Researcher: The site features a phenylalanine on a helix, beside a loop ending in two prolines. The target is an ABM domain-containing protein from the leotiomyceta fungi, possibly just one domain of it, and the binder is a nanobody, numbered sequentially rather than by an antibody scheme.

Target: MKMMLPFPKIPTFVHYELVPSGSGVAQKMSEEVAIVAIIQPAPGKLDRVRELFKAGLEYMQANEPETLEFSIYEEHGEAGVKLFMVERYASQAAMHKHESSDNYKAFFKTMMDEEILAGPPTISKGKYWLALRR

Starting nanobody: QVQLQESGGGLVQAGGSLRLSCAASGSTFGVNVFGWYRQAPGKEREQVAGIVLSFLTKYADSVKGRFTISRDNDTVYLQMNSLKPEDTAVYYCAAARFARSLRSLEFDYWGQGTQVTVSS

This is the structural model for those sequences.
Amino acid sequence: MKMMLPFPKIPTFVHYELVPSGSGVAQKMSEEVAIVAIIQPAPGKLDRVRELFKAGLEYMQANEPETLEFSIYEEHGEAGVKLFMVERYASQAAMHKHESSDNYKAFFKTMMDEEILAGPPTISKGKYWLALRR
Amino acid sequence: QVQLQESGGGLVQAGGSLRLSCAASGSTFGVNVFGWYRQAPGKEREQVAGIVLSFLTKYADSVKGRFTISRDNDTVYLQMNSLKPEDTAVYYCAAARFARSLRSLEFDYWGQGTQVTVSS
């Protein structure tokens, strides 16, 4: 059986929170910005990078109420592990505050000092168009 | 595909200051590693300073405390204070997309250089 034709481009989805008042798309959702990032740990660095991200999440939970989501998942493949960060910030300003914090700078300094990354990260930043939340 | 244009070189008396600029243009998305190198006549090119992202910095021992590298978007600066005749050289801007370590910066793109001359 011949495989299907390639799918057309999939539209970008935006995360909306519907409000009971009927005001439509919530204003807070229209200001939110997102980052999707992908990194690959260098050989032998997976446990170390897990440790660094765990500490970073604890910091963000305690200190960054406008960092609304910072989810990290692992893709385990034959070429190794990729870590995917799915990040959501209340606003552009919140994202910039995160990226200028001493914690952020210390995190990247540690990653450079310990040679954590196998290659350049992929980083995608954007605004939400549509989202389904339960 | 990435072009680097230095500016700000010139003649200055010992003890003086200069600020070099390097504008990156072209396919600059993801270019996050920059450096300044210098080469005096008859000498090997040497690294002066490097920066990763906008805040991870590295300096040659001979310039620590006198020179400051900084970055604003696609423009990189080298503030040179307390200049000495030994700082006389052609200064080159360099760029790359990735560095595994600050200890071992490697560069893919280079500018044409700007002359800095420090007189006694």
């Amino acid at each position: 059986m011949k495989m299907m034709l390639p799918f057309p481009k999939i539209p970008t989805f935006v995360h909306y929170e519907l409000v009971p008042s009927g005001s439509g798309v919530a204003q807070k959702m229209s200001e939110e910005v997102a980052i999707v990032a992908i990194i690959q740990p260098a050989p032998g660095k997976l446990d170390r990078v897990r440790e660094l991200f765990k500490a970073g999440l604890e910091y963000m939970q305690a200190n960054e109420p406008e960092t609304l989501e910072f989810s990290i998942y692992e893709e385990h493949g034959e070429a190794g592990v990729k870590l995917f960060m799915v990040e959501r910030y209340a606003s552009q300003a919140a994202m910039h505050k995160h990226e200028s914090s001493d914690n952020y700078k210390a995190f990247f300094k540690t990653m450079m000092d310990e040679e954590i990354l196998a290659g350049p990260p992929t980083i995608s930043k954007g605004k939400y168009w549509l989202a389904l939340r339960r | 595909q990435v072009q680097l244009q230095e500016s700000g070189g010139g003649l200055v008396q010992a003890g003086g200051s200069l600020r070099l600029s390097c504008a990156a243009s072209g396919s600059t998305f993801g270019v996050n590693v920059f450096g300044w190198y210098r080469q005096a006549p008859g000498k090997e090119r040497e690294q002066v300073a490097g920066i990763v992202l906008s805040f991870l910095t590295k300096y040659a021992d001979s310039v620590k405390g006198r020179f400051t590298i900084s970055r604003d978007n696609d423009t990189v600066y080298l503030q040179m204070n307390s200049l000495k005749p030994e700082d006389t050289a052609v200064y080159y801007c360099a760029a790359a997309r990735f560095a595994r370590s600050l200890r071992s910066l490697e560069f893919d793109y280079w500018g044409q250089g700007t002359q800095v001359t420090v007189s006694s």

How do they meet?

Modeller: All structures and outcomes here are computed, with none measured at the bench. The nanobody's CDR2 lies against the target helix around Phe108, while CDR3 meets the target loop from Glu115 to Pro120. Each mutant is compared with the parent, the best design up to that point.

Researcher: What does R100W do in CDR3?

Modeller: It is predicted to be strongly deleterious. Arg100 rests against target Glu115 and Ala118 and hydrogen-bonds to the backbone of Leu117 and Ala118. The mutant has no reliable placement on the target, probably because tryptophan cannot reproduce arginine's reach and multiple hydrogen-bond donors.

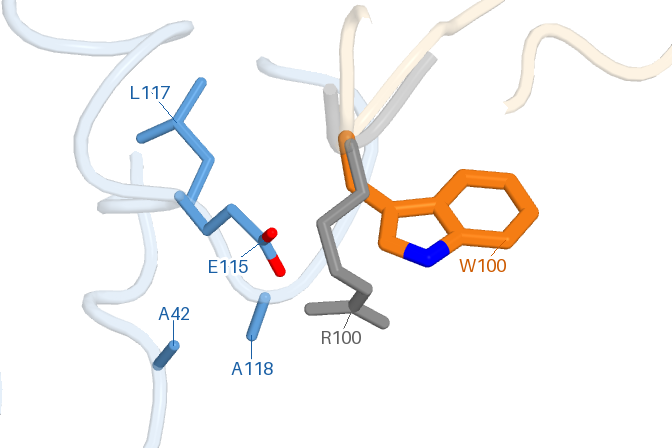
R100W overlaid on the parent's pose near target Glu115, Leu117 and Ala118, with the old side chain gray, the new one orange and target residues blue. Only one of the repeated predictions is pictured each time, with dashes for its possible hydrogen bonds; the text goes by what most predictions agree on, which may be fewer bonds.

Researcher: And F98S with A99H, also in CDR3?

Modeller: That mutant is predicted to bind far worse. Phe98 covers the target loop from Leu117 to Pro120, whereas Ala99 only grazes Met112. No dependable pose emerges. Serine gives up a broad nonpolar surface and histidine adds bulk, so either could be responsible.

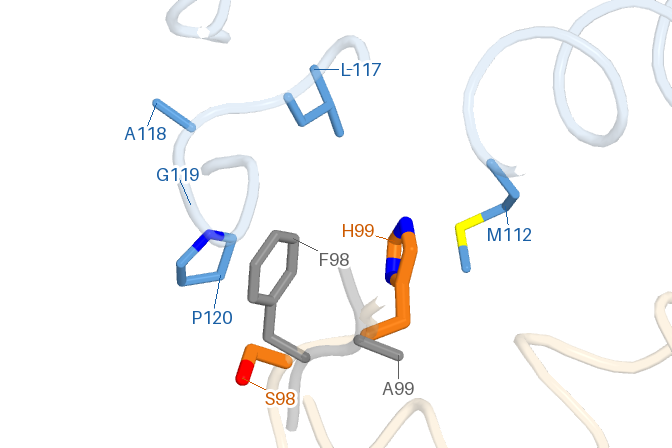
F98S and A99H overlaid on the parent's pose, with target Met112 and Leu117 to Pro120.

Researcher: What about F29S in CDR1 with V52P in CDR2?

Modeller: The pair is expected to reduce affinity sharply. In the parent, Phe29 just brushes target Ile123 and Val52 sits against Met112, but the mutant's position is uncertain. Proline may distort the CDR2 backbone, though its effect cannot be separated from the serine's.

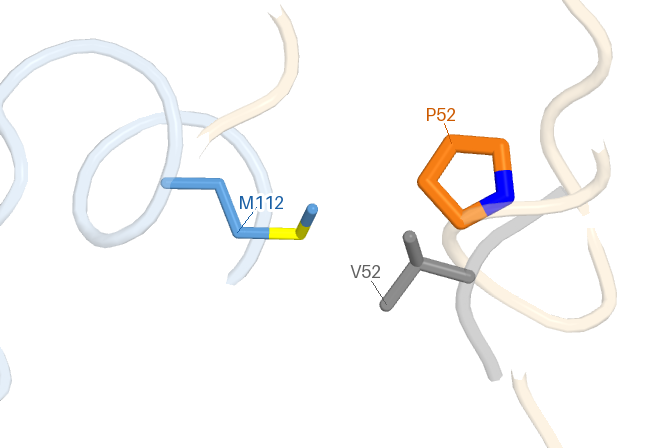
V52P beside target Met112.

Researcher: How does F29D with L53K fare?

Modeller: This combination is predicted to be beneficial, and it becomes the parent. Leu53 in CDR2 lies against target Phe108. Lys53 keeps that contact and adds both packing and a hydrogen bond with Tyr104, plausibly because its long carbon chain can lie along the rings while its amine finds a polar partner. Asp29 has no lasting target contact. Nanobody Val52 also gains Phe108, while Phe98 loses Ala118. Lysine is the more visible contributor, but the mutations come together.

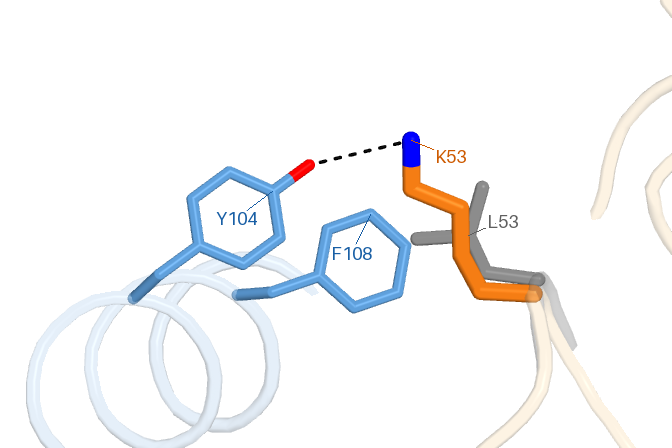
L53K with target Tyr104 and Phe108.

Researcher: What happens with S101Y in CDR3?

Modeller: A large loss of affinity is predicted. Tyrosine touches target Glu115 just as serine does, but nanobody Arg100 loses its packing on Glu115, and Val52 loses Met112. The larger ring seems to unsettle its neighbours without adding a partner.

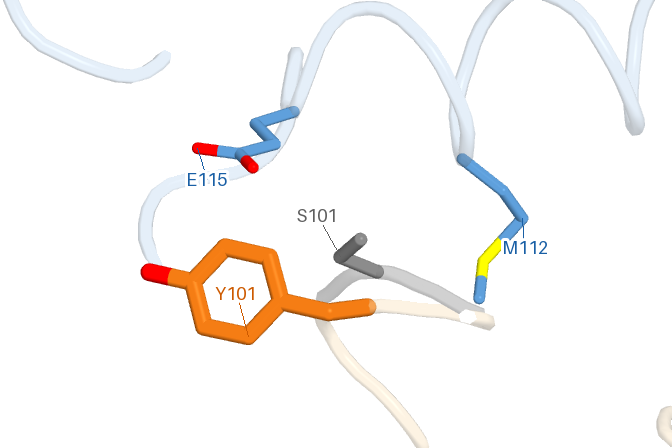
S101Y near target Met112 and Glu115.

Researcher: And F98L?

Modeller: It is predicted to bind much worse. In this parent, Phe98 spans target Leu117, Gly119, Pro120 and Pro121, whereas leucine meets only Pro121 and Ile123. Nanobody Arg100 trades packing on Glu115 for Gly119, and Ser101 gains a hydrogen bond to Glu115. A flat ring probably suits the glycine and prolines better than a branched chain does.

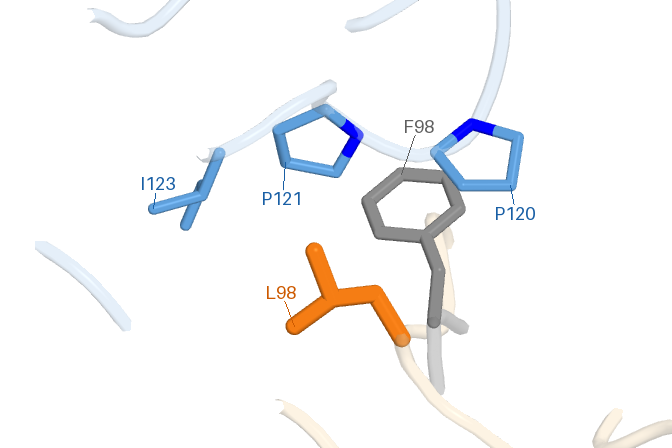
F98L with target Pro120, Pro121 and Ile123, the parent overlaid on the mutant's pose.

Researcher: What about R103I, further along CDR3?

Modeller: This mutation is expected to reduce affinity greatly. Arg103 forms a salt bridge with target Glu115, while isoleucine makes no persistent contact. A short, uncharged side chain apparently has little to offer this acidic patch.

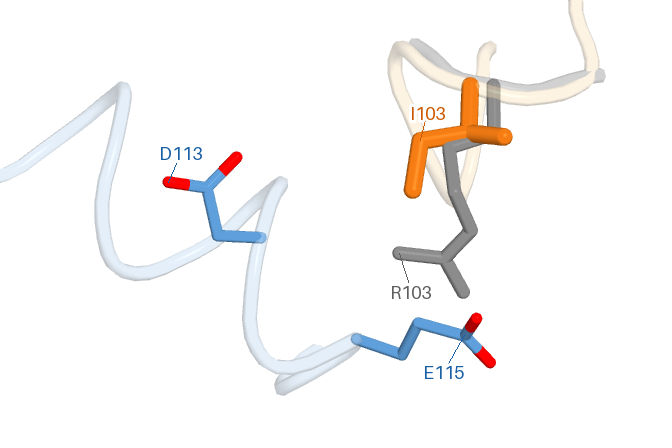
R103I near target Asp113 and Glu115.

Researcher: How does F55Y in CDR2 compare?

Modeller: It is predicted to be neutral, so the parent keeps phenylalanine. Phe55 nestles against target Tyr104, Lys105 and Phe108. Tyrosine loses Tyr104 but holds the other two, suggesting that the ring matters and the hydroxyl is merely tolerated.

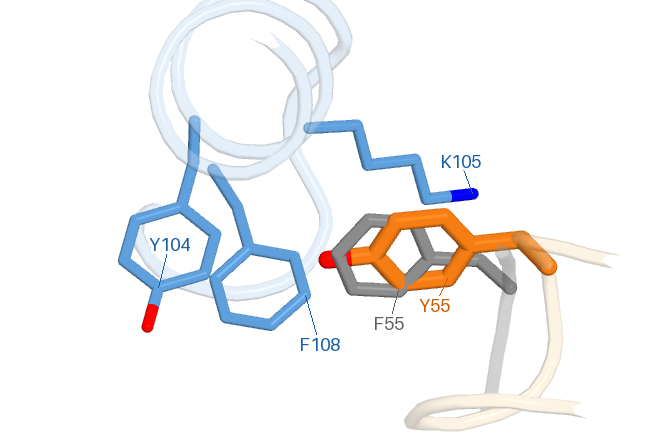
F55Y with target Tyr104, Lys105 and Phe108.

Researcher: And F98W?

Modeller: Tryptophan is expected to enhance affinity, and it is carried into the new parent. It keeps phenylalanine's contacts with target Gly119, Pro120 and Pro121 but drops Leu117, so the contacts alone don't explain the gain. Its broader ring may cover the prolines more fully, which would fit the predicted loss with leucine.

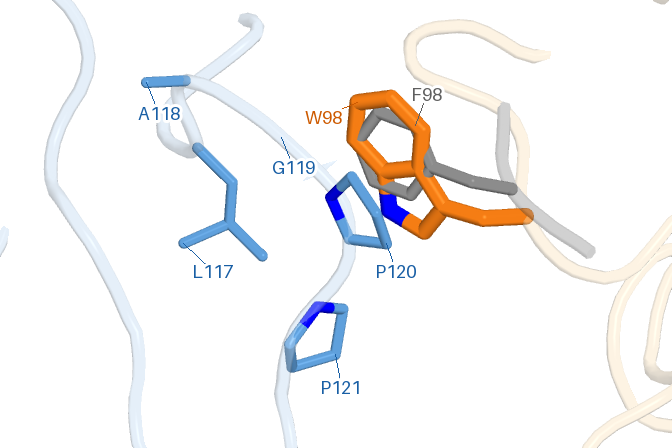
F98W beside the target loop from Leu117 to Pro121.

Researcher: What does L56Y in CDR2 do together with A99G?

Modeller: Together they are predicted to be highly deleterious. Tyr56 retains leucine's contacts with target Phe108, Lys109 and Met112, and adds packing and a hydrogen bond with Asp113. Gly99 skims Pro120 where alanine skims Met112. However, the nanobody shifts: Trp98 gains Phe108 but loses Gly119, Val52 loses Met112, and Arg100 no longer packs on Glu115. Whichever mutation causes the movement, a local gain seems to be outweighed by losses elsewhere.

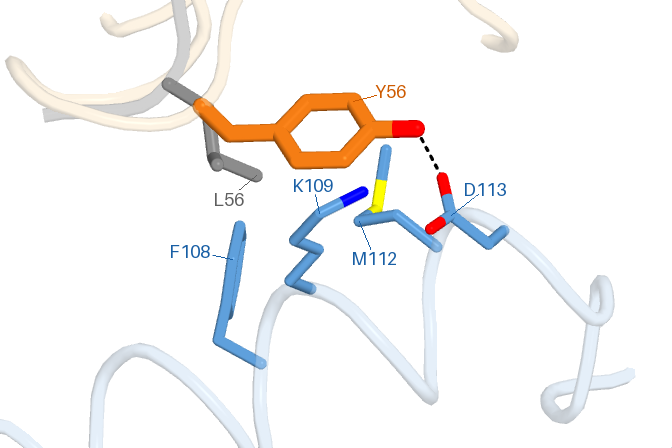
L56Y with target Phe108, Lys109, Met112 and Asp113.

Researcher: What about K53G?

Modeller: The mutant is predicted to bind worse. Lysine's hydrogen bond to target Tyr104 disappears, along with its packing on Tyr104 and Phe108. Glycine holds no stable contact, and the pose moves. This single mutation supports a role for the lysine side chain, although glycine may also loosen the loop.

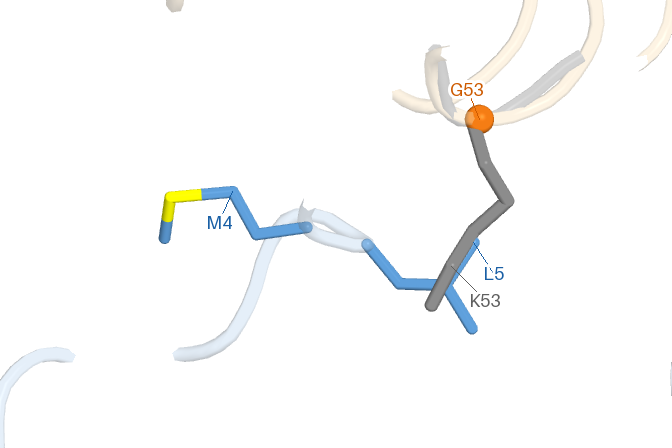
K53G with target Met4 and Leu5, the parent overlaid on the mutant's pose.

Researcher: And F55K?

Modeller: Predicted affinity falls steeply. The ring that lies against target Tyr104, Lys105 and Phe108 is gone, and the mutant cannot be placed with confidence. Lysine lacks a flat face, and its charge may be unwelcome near the target's Lys105.

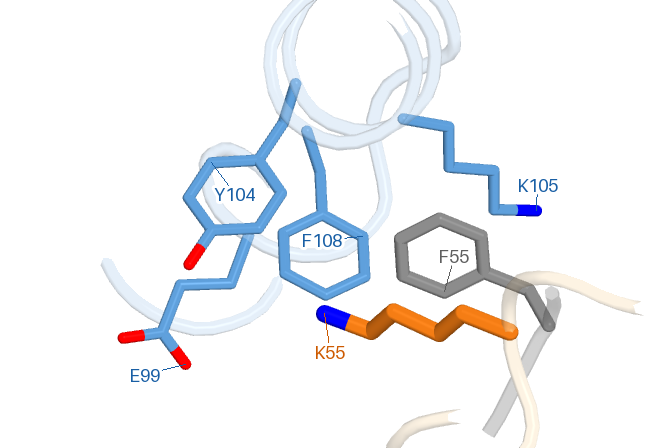
F55K near target Glu99, Tyr104, Lys105 and Phe108.

Researcher: How about F55R?

Modeller: Arginine is also predicted to be strongly deleterious, again with no trustworthy pose. Its planar tip apparently cannot replace phenylalanine against the same target residues. With tyrosine tolerated, the inference is that this spot prefers an uncharged aromatic ring.

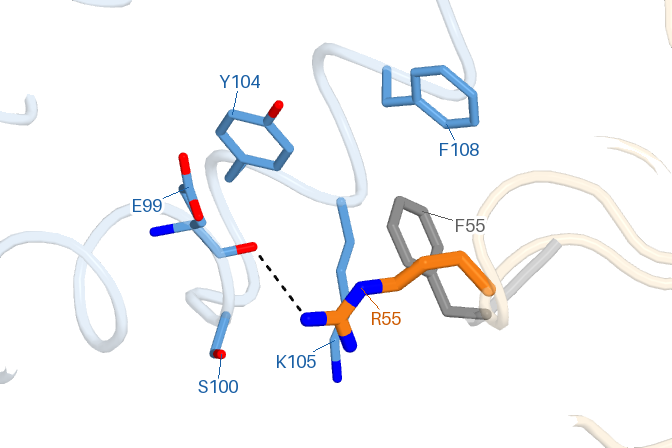
F55R near target Glu99, Tyr104, Lys105 and Phe108.

Researcher: What comes of F34Y in CDR1 with K53L?

Modeller: This mutant is predicted to bind far worse. Neither residue at position 34 steadily touches the target. Leu53 keeps target Phe108 but lacks lysine's packing and hydrogen bond with Tyr104. The pose shifts, with nanobody Val52 losing Phe108, Arg100 losing its bond to the Ala118 backbone, and Trp98 gaining Leu117. That fits a preference for lysine, but Tyr34 could be acting indirectly.

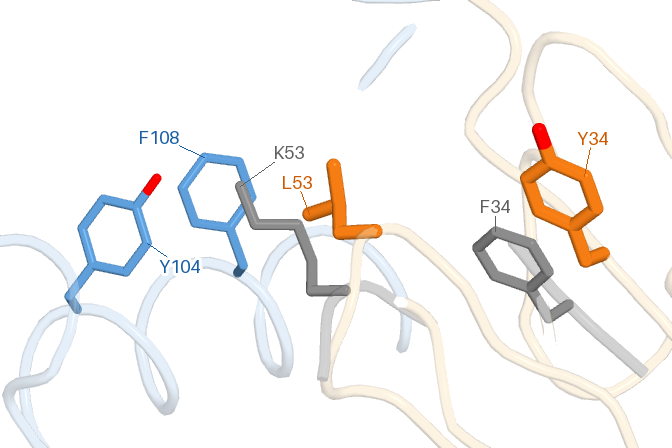
K53L and F34Y, with target Tyr104 and Phe108.

Researcher: And R100F with R103Y?

Modeller: They are expected to reduce affinity severely. In the parent, Arg100 rests on target Glu115 and bonds to the Leu117 and Ala118 backbone, while Arg103 now bonds to the Asp113 backbone. The mutant yields no convincing pose. The blame cannot be divided, but the result agrees with the earlier losses on replacing either arginine.

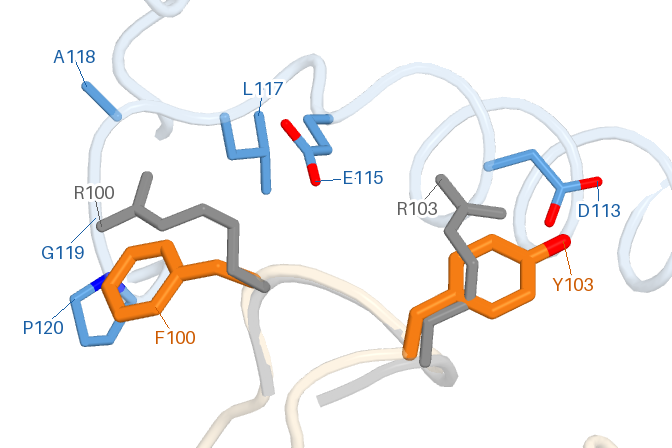
R100F and R103Y overlaid on the parent's pose, with target Asp113, Glu115 and Leu117 to Pro120.

Researcher: Which design comes out best overall?

Modeller: The one carrying F29D, L53K and F98W. It is predicted to bind far better than the start, with moderate confidence in its modelled interface.

Final nanobody: QVQLQESGGGLVQAGGSLRLSCAASGSTDGVNVFGWYRQAPGKEREQVAGIVKSFLTKYADSVKGRFTISRDNDTVYLQMNSLKPEDTAVYYCAAARWARSLRSLEFDYWGQGTQVTVSS

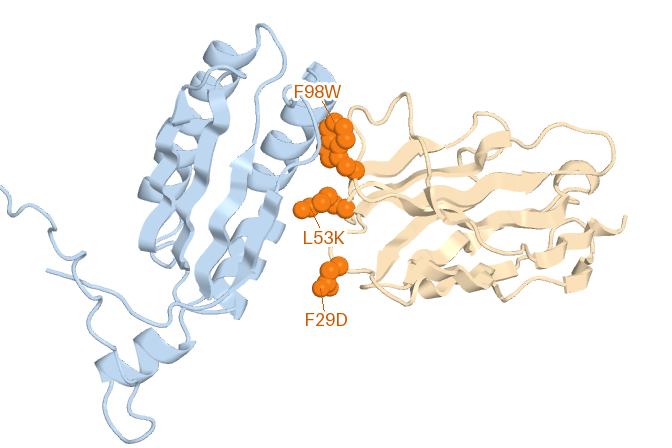
The final complex, with the target pale blue, the nanobody pale orange and side chains that differ from the start as orange spheres.

Researcher: So what does this target want from a binder?

Modeller: On the helix, the predictions favor nonpolar packing around target Phe108. Nanobody position 55 does best with an aromatic ring, either phenylalanine or tyrosine, and position 53 with a lysine that also hydrogen-bonds to Tyr104. Val52 and Leu56 cover Phe108 and Met112, though neither is mutated alone.

On the loop, they favor a broad ring at position 98, best of all tryptophan, over target Gly119, Pro120 and Pro121. They also favor arginines at 100 and 103, which offer hydrogen bonds to the backbone and positive charge near Asp113 and Glu115, with a small serine at 101.

The predictions argue against positive charge at 55, glycine at 53, leucine at 98, a bulky ring at 101, and hydrophobic replacements for either arginine. They also warn against judging a mutation by its own new contacts when the rest of the interface slips.